# Shaping a nanobody against a Spiroplasma toprim domain-containing protein

How do we cover a surface where aliphatic and aromatic side chains lie among acids and other polar groups? A binder has to shield the greasy parts from water while leaving each charge either solvated or paired. That is the problem at our site, a patch of helices and loops on a toprim domain-containing protein from Spiroplasma.

Here is the target: MFVCLFCHNDLRDQTKLCVVSNFFDIIKIEATKVFNGVYHVLNGEINVKNGITPDKLTFPALESRMNDKIIKEVIIAVGATFEGEVTAQYLKTFLQSFDIKISRLAQGIPIYWWFFRLLLMR

And here is the starting nanobody: QVQLVESGGGPVEAGGSLRLSCAASGRTSGLLLIAWFRQAPGKEREFLSVLWVVINDPSIADSVKGRFTMSRDPAKITVYLQMNGLKPEDTAVYYCAASSRPLGPYYRKAEGYKDWGQGTQVTVSS

Predicted complex (target, then binder):
């Protein structure tokens, strides 16, 4: 059983879960200093062309975590690529059975947009 | 809860073809997987194929790859199993199964699925 520092940290808001594709996405979001919830790492994105189907990602572990009924909000922070959009759609379908608030990071956080734009400019 | 109804089975000559259908109804909005299994007399249910419903992507078991293909009606949750080059060894009851839960690698195991159809008999004569 793995306990991720960003997954089960008592100093963080346990009710807000940010779902990311890769561990390095946590580093990017932490750099904004605006998110104090916990993370779930999918370890990739759905990519049919390259044979990455949902069974290869950590959805069962995410389900187990959601069944604890501690999480009240899920923020989908997968990439804005085609693979990211497919993965976001799968996440939304999977999560609709839970009584939670679902949002997409790119749509609701202006500071993240500024951080992303700064990276592109440099 | 998803209700599943298979159809399209029956007798067929060796070398022939059949197309099976599975119509899904009920609470289909959260459906993640639809799979085909078969069960020959005295054997365990064998995985044949799965459709990842949201992404509309099928995967076929190696044992039938090249002969069987899986597809979906784009307008509704009806999936098909096209079976070509049928052999007497393909004689079995064919079942569709559905899951609204992520199964991870267990998508190939019959025990992972909660919703099943009643099955349709395929009999391949030599």
């Amino acid at each position: 059983m793995f306990v991720c520092l960003f997954c089960h940290n008592d100093l963080r808001d346990q009710t807000k879960l940010c779902v990311v594709s890769n561990f390095f996405d946590i580093i990017k979001i932490e750099a904004t200093k605006v998110f104090n919830g916990v993370y779930h790492v999918l370890n990739g994105e759905i990519n049919v062309k390259n044979g990455i189907t949902p069974d290869k990602l950590t959805f069962p572990a995410l389900e187990s975590r959601m069944n604890d009924k501690i999480i009240k909000e899920v923020i989908i922070a997968v990439g804005a690529t085609f693979e990211g959009e497919v993965t976001a759609q799968y996440l939304k379908t999977f999560l609709q059975s839970f009584d939670i608030k679902i949002s997409r990071l790119a749509q609701g956080i202006p500071i993240y947009w500024w951080f992303f734009r700064l990276l592109l400019m440099r | 809860q998803v209700q599943l109804v298979e159809s399209g089975g029956g007798p067929v000559e060796a070398g022939g073809s059949l197309r099976l259908s599975c119509a899904a109804s009920g609470r289909t909005s959260g459906l993640l997987l639809i799979a085909w299994f078969r069960q020959a007399p005295g054997k365990e249910r064998e995985f044949l194929s799965v459709l990842w419903v949201v992404i509309n992507d099928p995967s076929i078991a190696d044992s039938v790859k090249g002969r069987f293909t899986m597809s979906r009606d784009p307008a509704k949750i009806t999936v098909y199993l096209q079976m070509n080059g049928l052999k007497p060894e393909d004689t079995a009851v064919y079942y569709c199964a559905a899951s609204s839960r992520p199964l991870g690698p267990y998508y190939r195991k019959a025990e992972g699925y909660k919703d099943w159809g009643q099955g349709t008999q395929v009999t391949v004569s030599s």

Numbering runs sequentially along each chain, with no antibody scheme. However plausible they seem, all the structures and binding effects here are computed, not measured.

At the outset, the binder's CDR1 loop sets Leu32 against the target's Tyr90, Thr93 and Phe94. CDR2 lays Trp52 on the target's Thr53, Pro54 and Asp55, while CDR3 brings Arg101 and Pro102 to the target's Glu63. We compare each mutant with the best design so far, which we call the template.

1. We begin with G112E, in CDR3, and the model finds this mutant more likely to bind. Neither glycine nor glutamate keeps a contact with the target, so the interface offers no explanation. Glutamate may restrain the loop's flexibility. It enters the template.

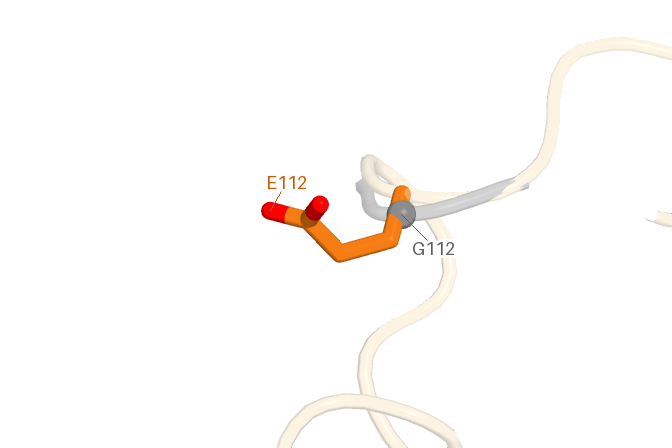
G112E, with no target residue near enough to draw; close-ups show the old side chain in gray, the new in orange and target residues in blue. Each close-up shows one of several predicted models, with close polar atoms joined by dashes; the text follows the consensus of the predictions, so the two can differ.

2. P58A, in CDR2, makes predicted binding more likely. This position has no lasting hold on the target before or after, so the cause may be indirect, perhaps a backbone that settles more easily without the proline ring. We keep Ala58.

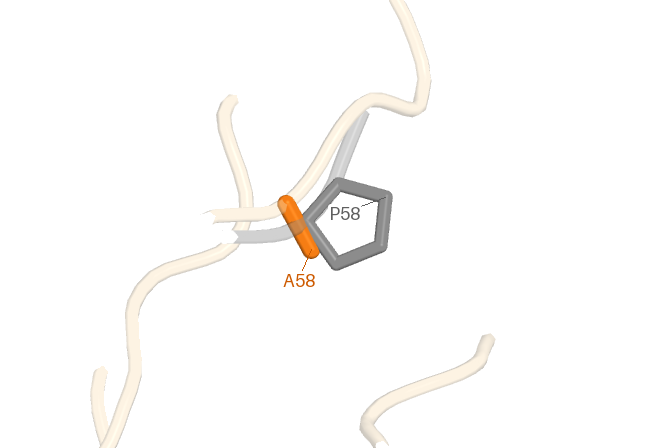
P58A, with no target residue close enough to show.

3. With I55P, also in CDR2, the mutant is more likely to bind, by the model. Isoleucine touches the target's Ile46, Pro54 and Val86. Proline trades Val86 for Val48, and the binder's neighboring Val54 lets go of the target's Thr93. A compact, rigid ring plausibly suits the target's nonpolar loop residues. Pro55 is carried forward.

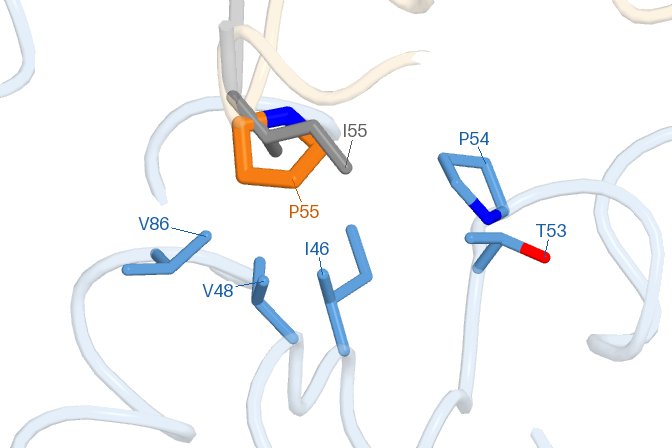
I55P among the target's Ile46, Val48, Thr53, Pro54 and Val86.

4. Pairing L32Y in CDR1 with P55Y in CDR2 leaves the mutant far less likely to bind in the prediction. Both original side chains rest on largely nonpolar patches, which tyrosines might overcrowd. But the model cannot place this mutant reliably, so we have no new contacts to read, and this pair alone cannot apportion the blame. The template stands.

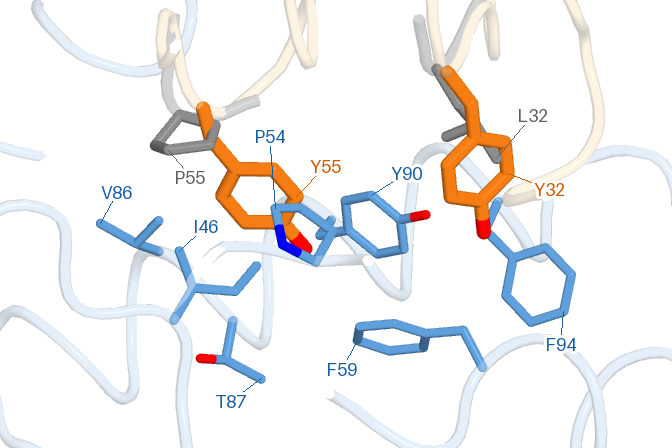
L32Y and P55Y laid onto the template's pose, with target residues including Ile46, Pro54, Tyr90 and Phe94.

5. L33E, in CDR1, leaves the modelled chance of binding about the same. Neither side chain steadily engages the target. Around the target's Asp55, the binder's Pro105 gains a contact and Arg108 a salt bridge, while Tyr107 loses its contact. The exchange brings no evident benefit, and we stay with the template.

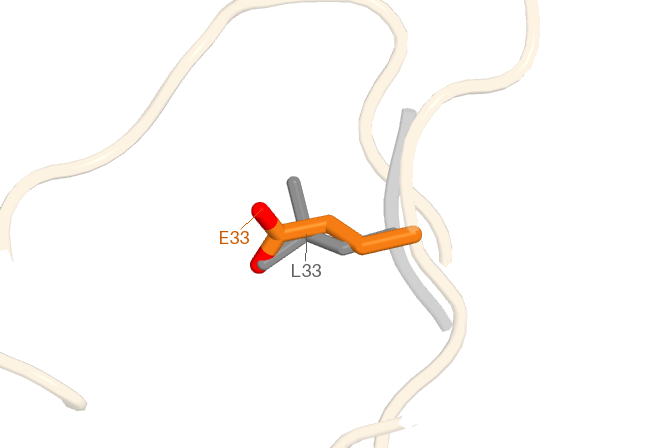
L33E, with no target residue within drawing range.

6. Now take L32I in CDR1 with P102V in CDR3: by the model, binding becomes much less likely. Ile32 still meets the target's Tyr90, Thr93 and Phe94. Val102 keeps proline's target partners, Phe59, Pro60, Glu63 and Phe94, and adds a backbone hydrogen bond to Glu63. The binder's Ser29, however, loses its hydrogen bond to the target's Gln96. Altered branching or a looser loop could be responsible, but we cannot separate the substitutions. Neither is kept.

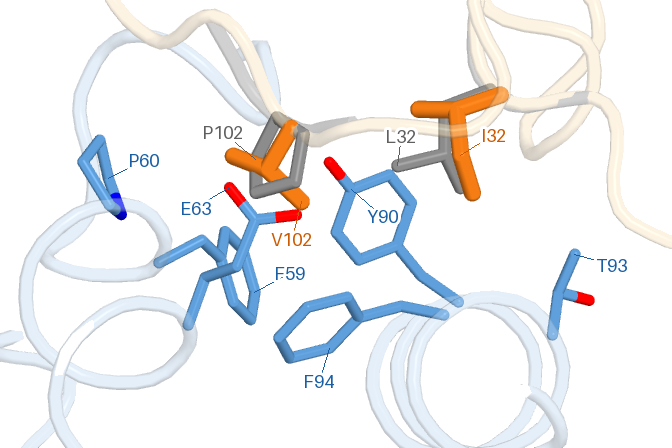
L32I and P102V with the target's Phe59, Pro60, Glu63, Tyr90, Thr93 and Phe94.

7. For W52N, in CDR2, the computed likelihood of binding falls sharply. Tryptophan spreads its rings over the target's Thr53, Pro54 and Asp55, whereas the asparagine mutant has no dependable docked structure. A small polar amide presumably cannot replace that broad surface. Trp52 stays.

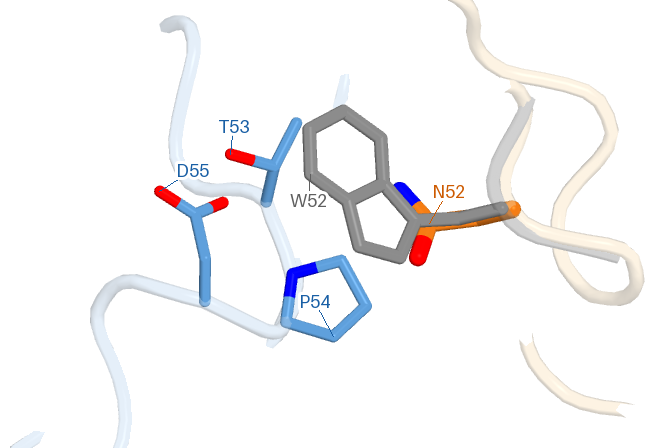
W52N laid onto the template's pose, beside the target's Thr53, Pro54 and Asp55.

8. Combining L33E in CDR1 with D57Y in CDR2 gives a mutant that the model considers more likely to bind. Glu33 only grazes the target's Tyr90. Tyr57 keeps aspartate's contact with the target's Val48 and extends to Thr53, and an aromatic ring should suit a valine neighbor better than a charge does. Since L33E alone changes little on this same template, D57Y probably supplies the gain. Both substitutions go forward.

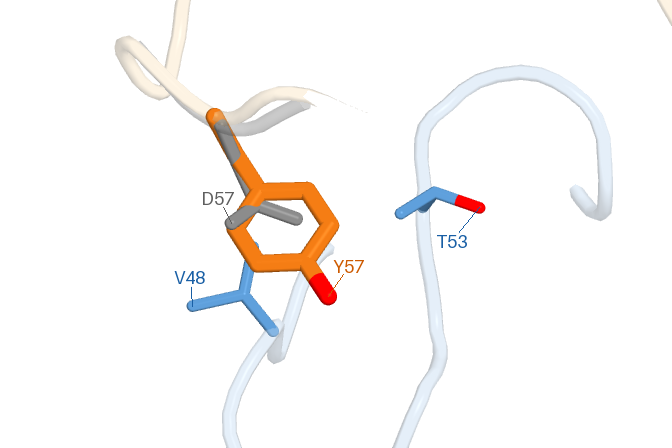
D57Y beside the target's Val48 and Thr53.

9. L32S, in CDR1, is predicted to be far less likely to bind. Serine makes a hydrogen bond to the target's Tyr90 but gives up leucine's packing against Tyr90, Thr93 and Phe94. The polar bond apparently cannot repay the lost hydrophobic burial, so we retain leucine.

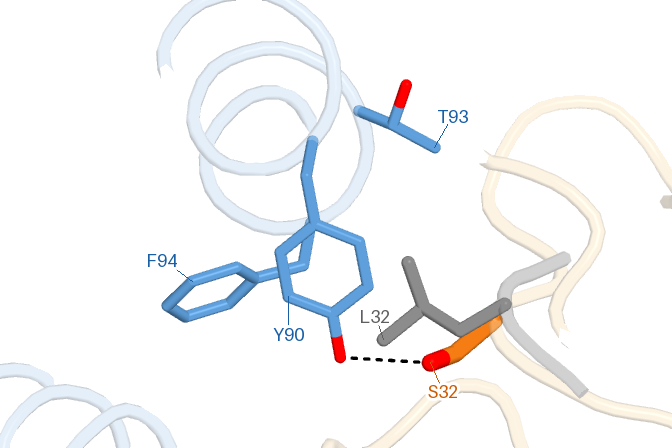
L32S facing the target's Tyr90, Thr93 and Phe94.

10. After P105D, in CDR3, the model sees binding as about equally likely. Proline just brushes the target's Asp55. Aspartate lies against it, makes a hydrogen bond from backbone to backbone, and forms a salt bridge with the target's Lys56. The binder's Arg108 also pairs with Asp55 as Tyr107 loses contact. Yet Asp105 puts its negative charge close to that of Asp55, which may cancel the gains. The template is unchanged.

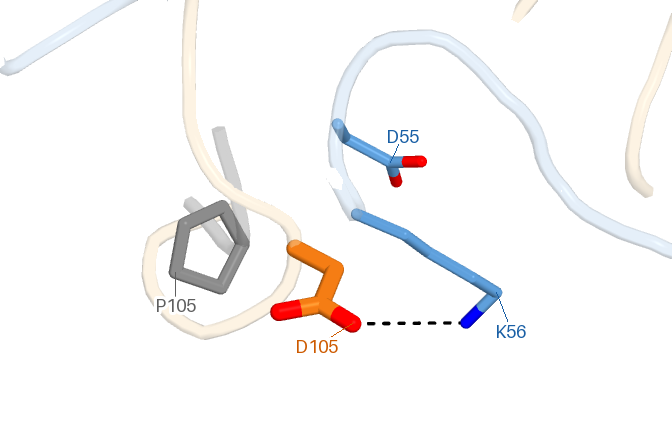
P105D next to the target's Asp55 and Lys56.

11. L32Y on its own makes binding much less likely, according to the model. Leucine's fit against the target's Tyr90, Thr93 and Phe94 gives way to a complex too uncertain to interpret. Tyrosine may be too bulky here, and it could suffice to explain the fourth mutant. We discard it.

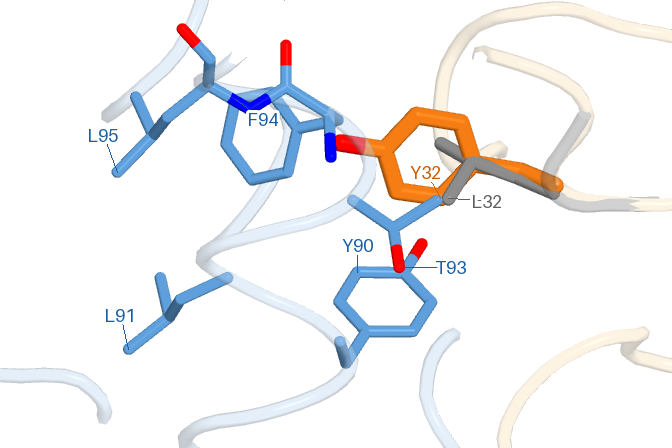
L32Y laid onto the template's pose, with the target's Tyr90, Leu91, Thr93, Phe94 and Leu95.

12. In CDR2, P55W greatly lowers the predicted chance of binding. Tryptophan keeps the target's Val48 and reaches Val86, but loses Ile46 and Pro54, while the binder's Val54 regains the target's Thr93. The large indole seems unable to sit where the small ring does. Pro55 remains.

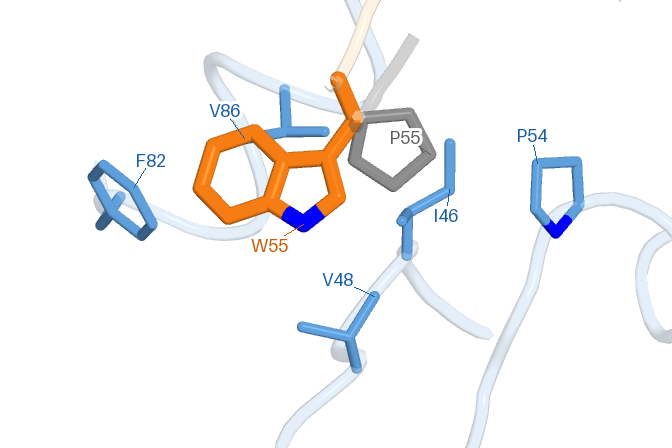
P55W among the target's Ile46, Val48, Pro54, Phe82 and Val86.

13. The CDR1 mutant L32F comes out of the model far less likely to bind. Like leucine, phenylalanine meets the target's Tyr90, Thr93 and Phe94, so the contacts do not explain the loss. We can infer that shape matters as well as hydrophobicity, and the template keeps Leu32.

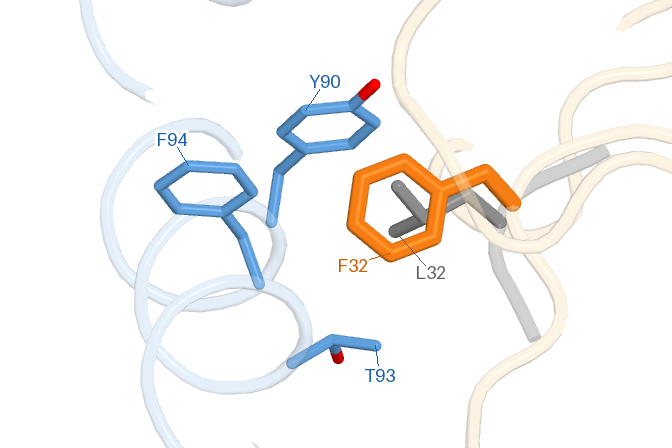
L32F facing the target's Tyr90, Thr93 and Phe94.

14. With S100T, in CDR3, the predicted likelihood of binding hardly moves. Both residues merely skim the target's Phe94, so the added methyl group probably finds little to bury. We leave Ser100 in place.

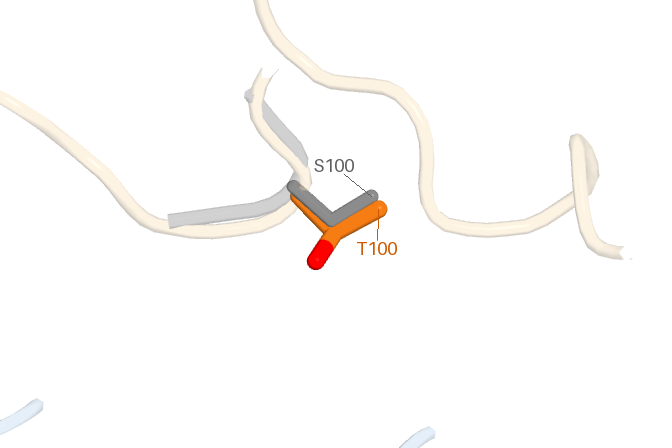
S100T, with no target residue near enough to draw.

15. E33L in CDR1 together with P55V in CDR2 is less likely to bind, by the model. Restoring Leu33 removes a faint touch on the target's Tyr90. Valine keeps the target's Ile46 but exchanges Val48 and Pro54 for Val86, and the binder's Val54 again meets the target's Thr93. These shifts make position 55 the likelier cause, though the pair does not isolate it. We adopt neither substitution.

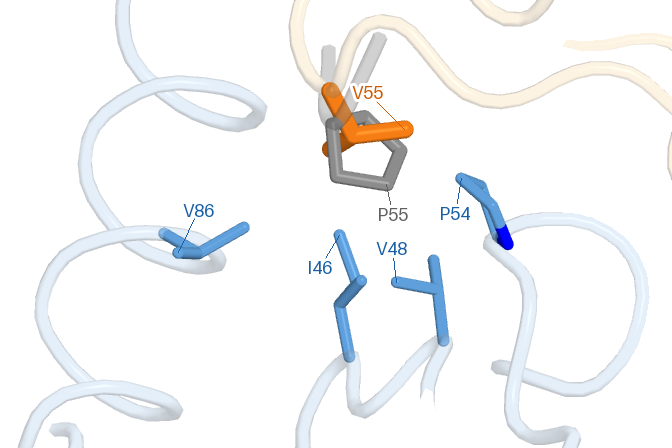
P55V with the target's Ile46, Val48, Pro54 and Val86.

The best design overall is therefore the eighth mutant, carrying L33E, I55P, D57Y, P58A and G112E. The model is confident of its interface and finds it far more likely to bind than the starting nanobody.

Here is its sequence: QVQLVESGGGPVEAGGSLRLSCAASGRTSGLLEIAWFRQAPGKEREFLSVLWVVPNYASIADSVKGRFTMSRDPAKITVYLQMNGLKPEDTAVYYCAASSRPLGPYYRKAEEYKDWGQGTQVTVSS

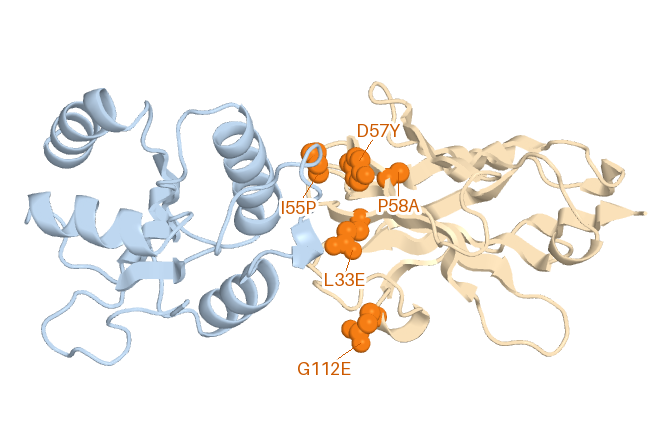
The whole final complex, with the target in pale blue, the binder in pale orange and side chains that differ from the start as orange spheres.

So what does this target want? The predictions favor closely fitted nonpolar side chains on the binder: leucine at 32 against the target's Tyr90, Thr93 and Phe94, broad tryptophan at 52 over Thr53 through Asp55, compact proline at 55 against Ile46, Val48 and Pro54, and tyrosine at 57 across Val48 and Thr53. The favored binder also retains Val54 on the target's Gln89 and Tyr90, Pro102 on the patch around Phe59, and Tyr107 on Asp55. Its polar links run from Ser29 to the target's Gln96 and from Arg101 to Glu63. Away from the contacts, the model prefers Ala58 and Glu112 in the binder, for reasons that remain unclear.

The predictions argue against a small polar or aromatic residue at binder position 32, a small amide at 52, and a bulky ring at 55. They give little reward for extra salt bridges around the target's Asp55, and they favor preserving a snug hydrophobic fit over trading it for a hydrogen bond.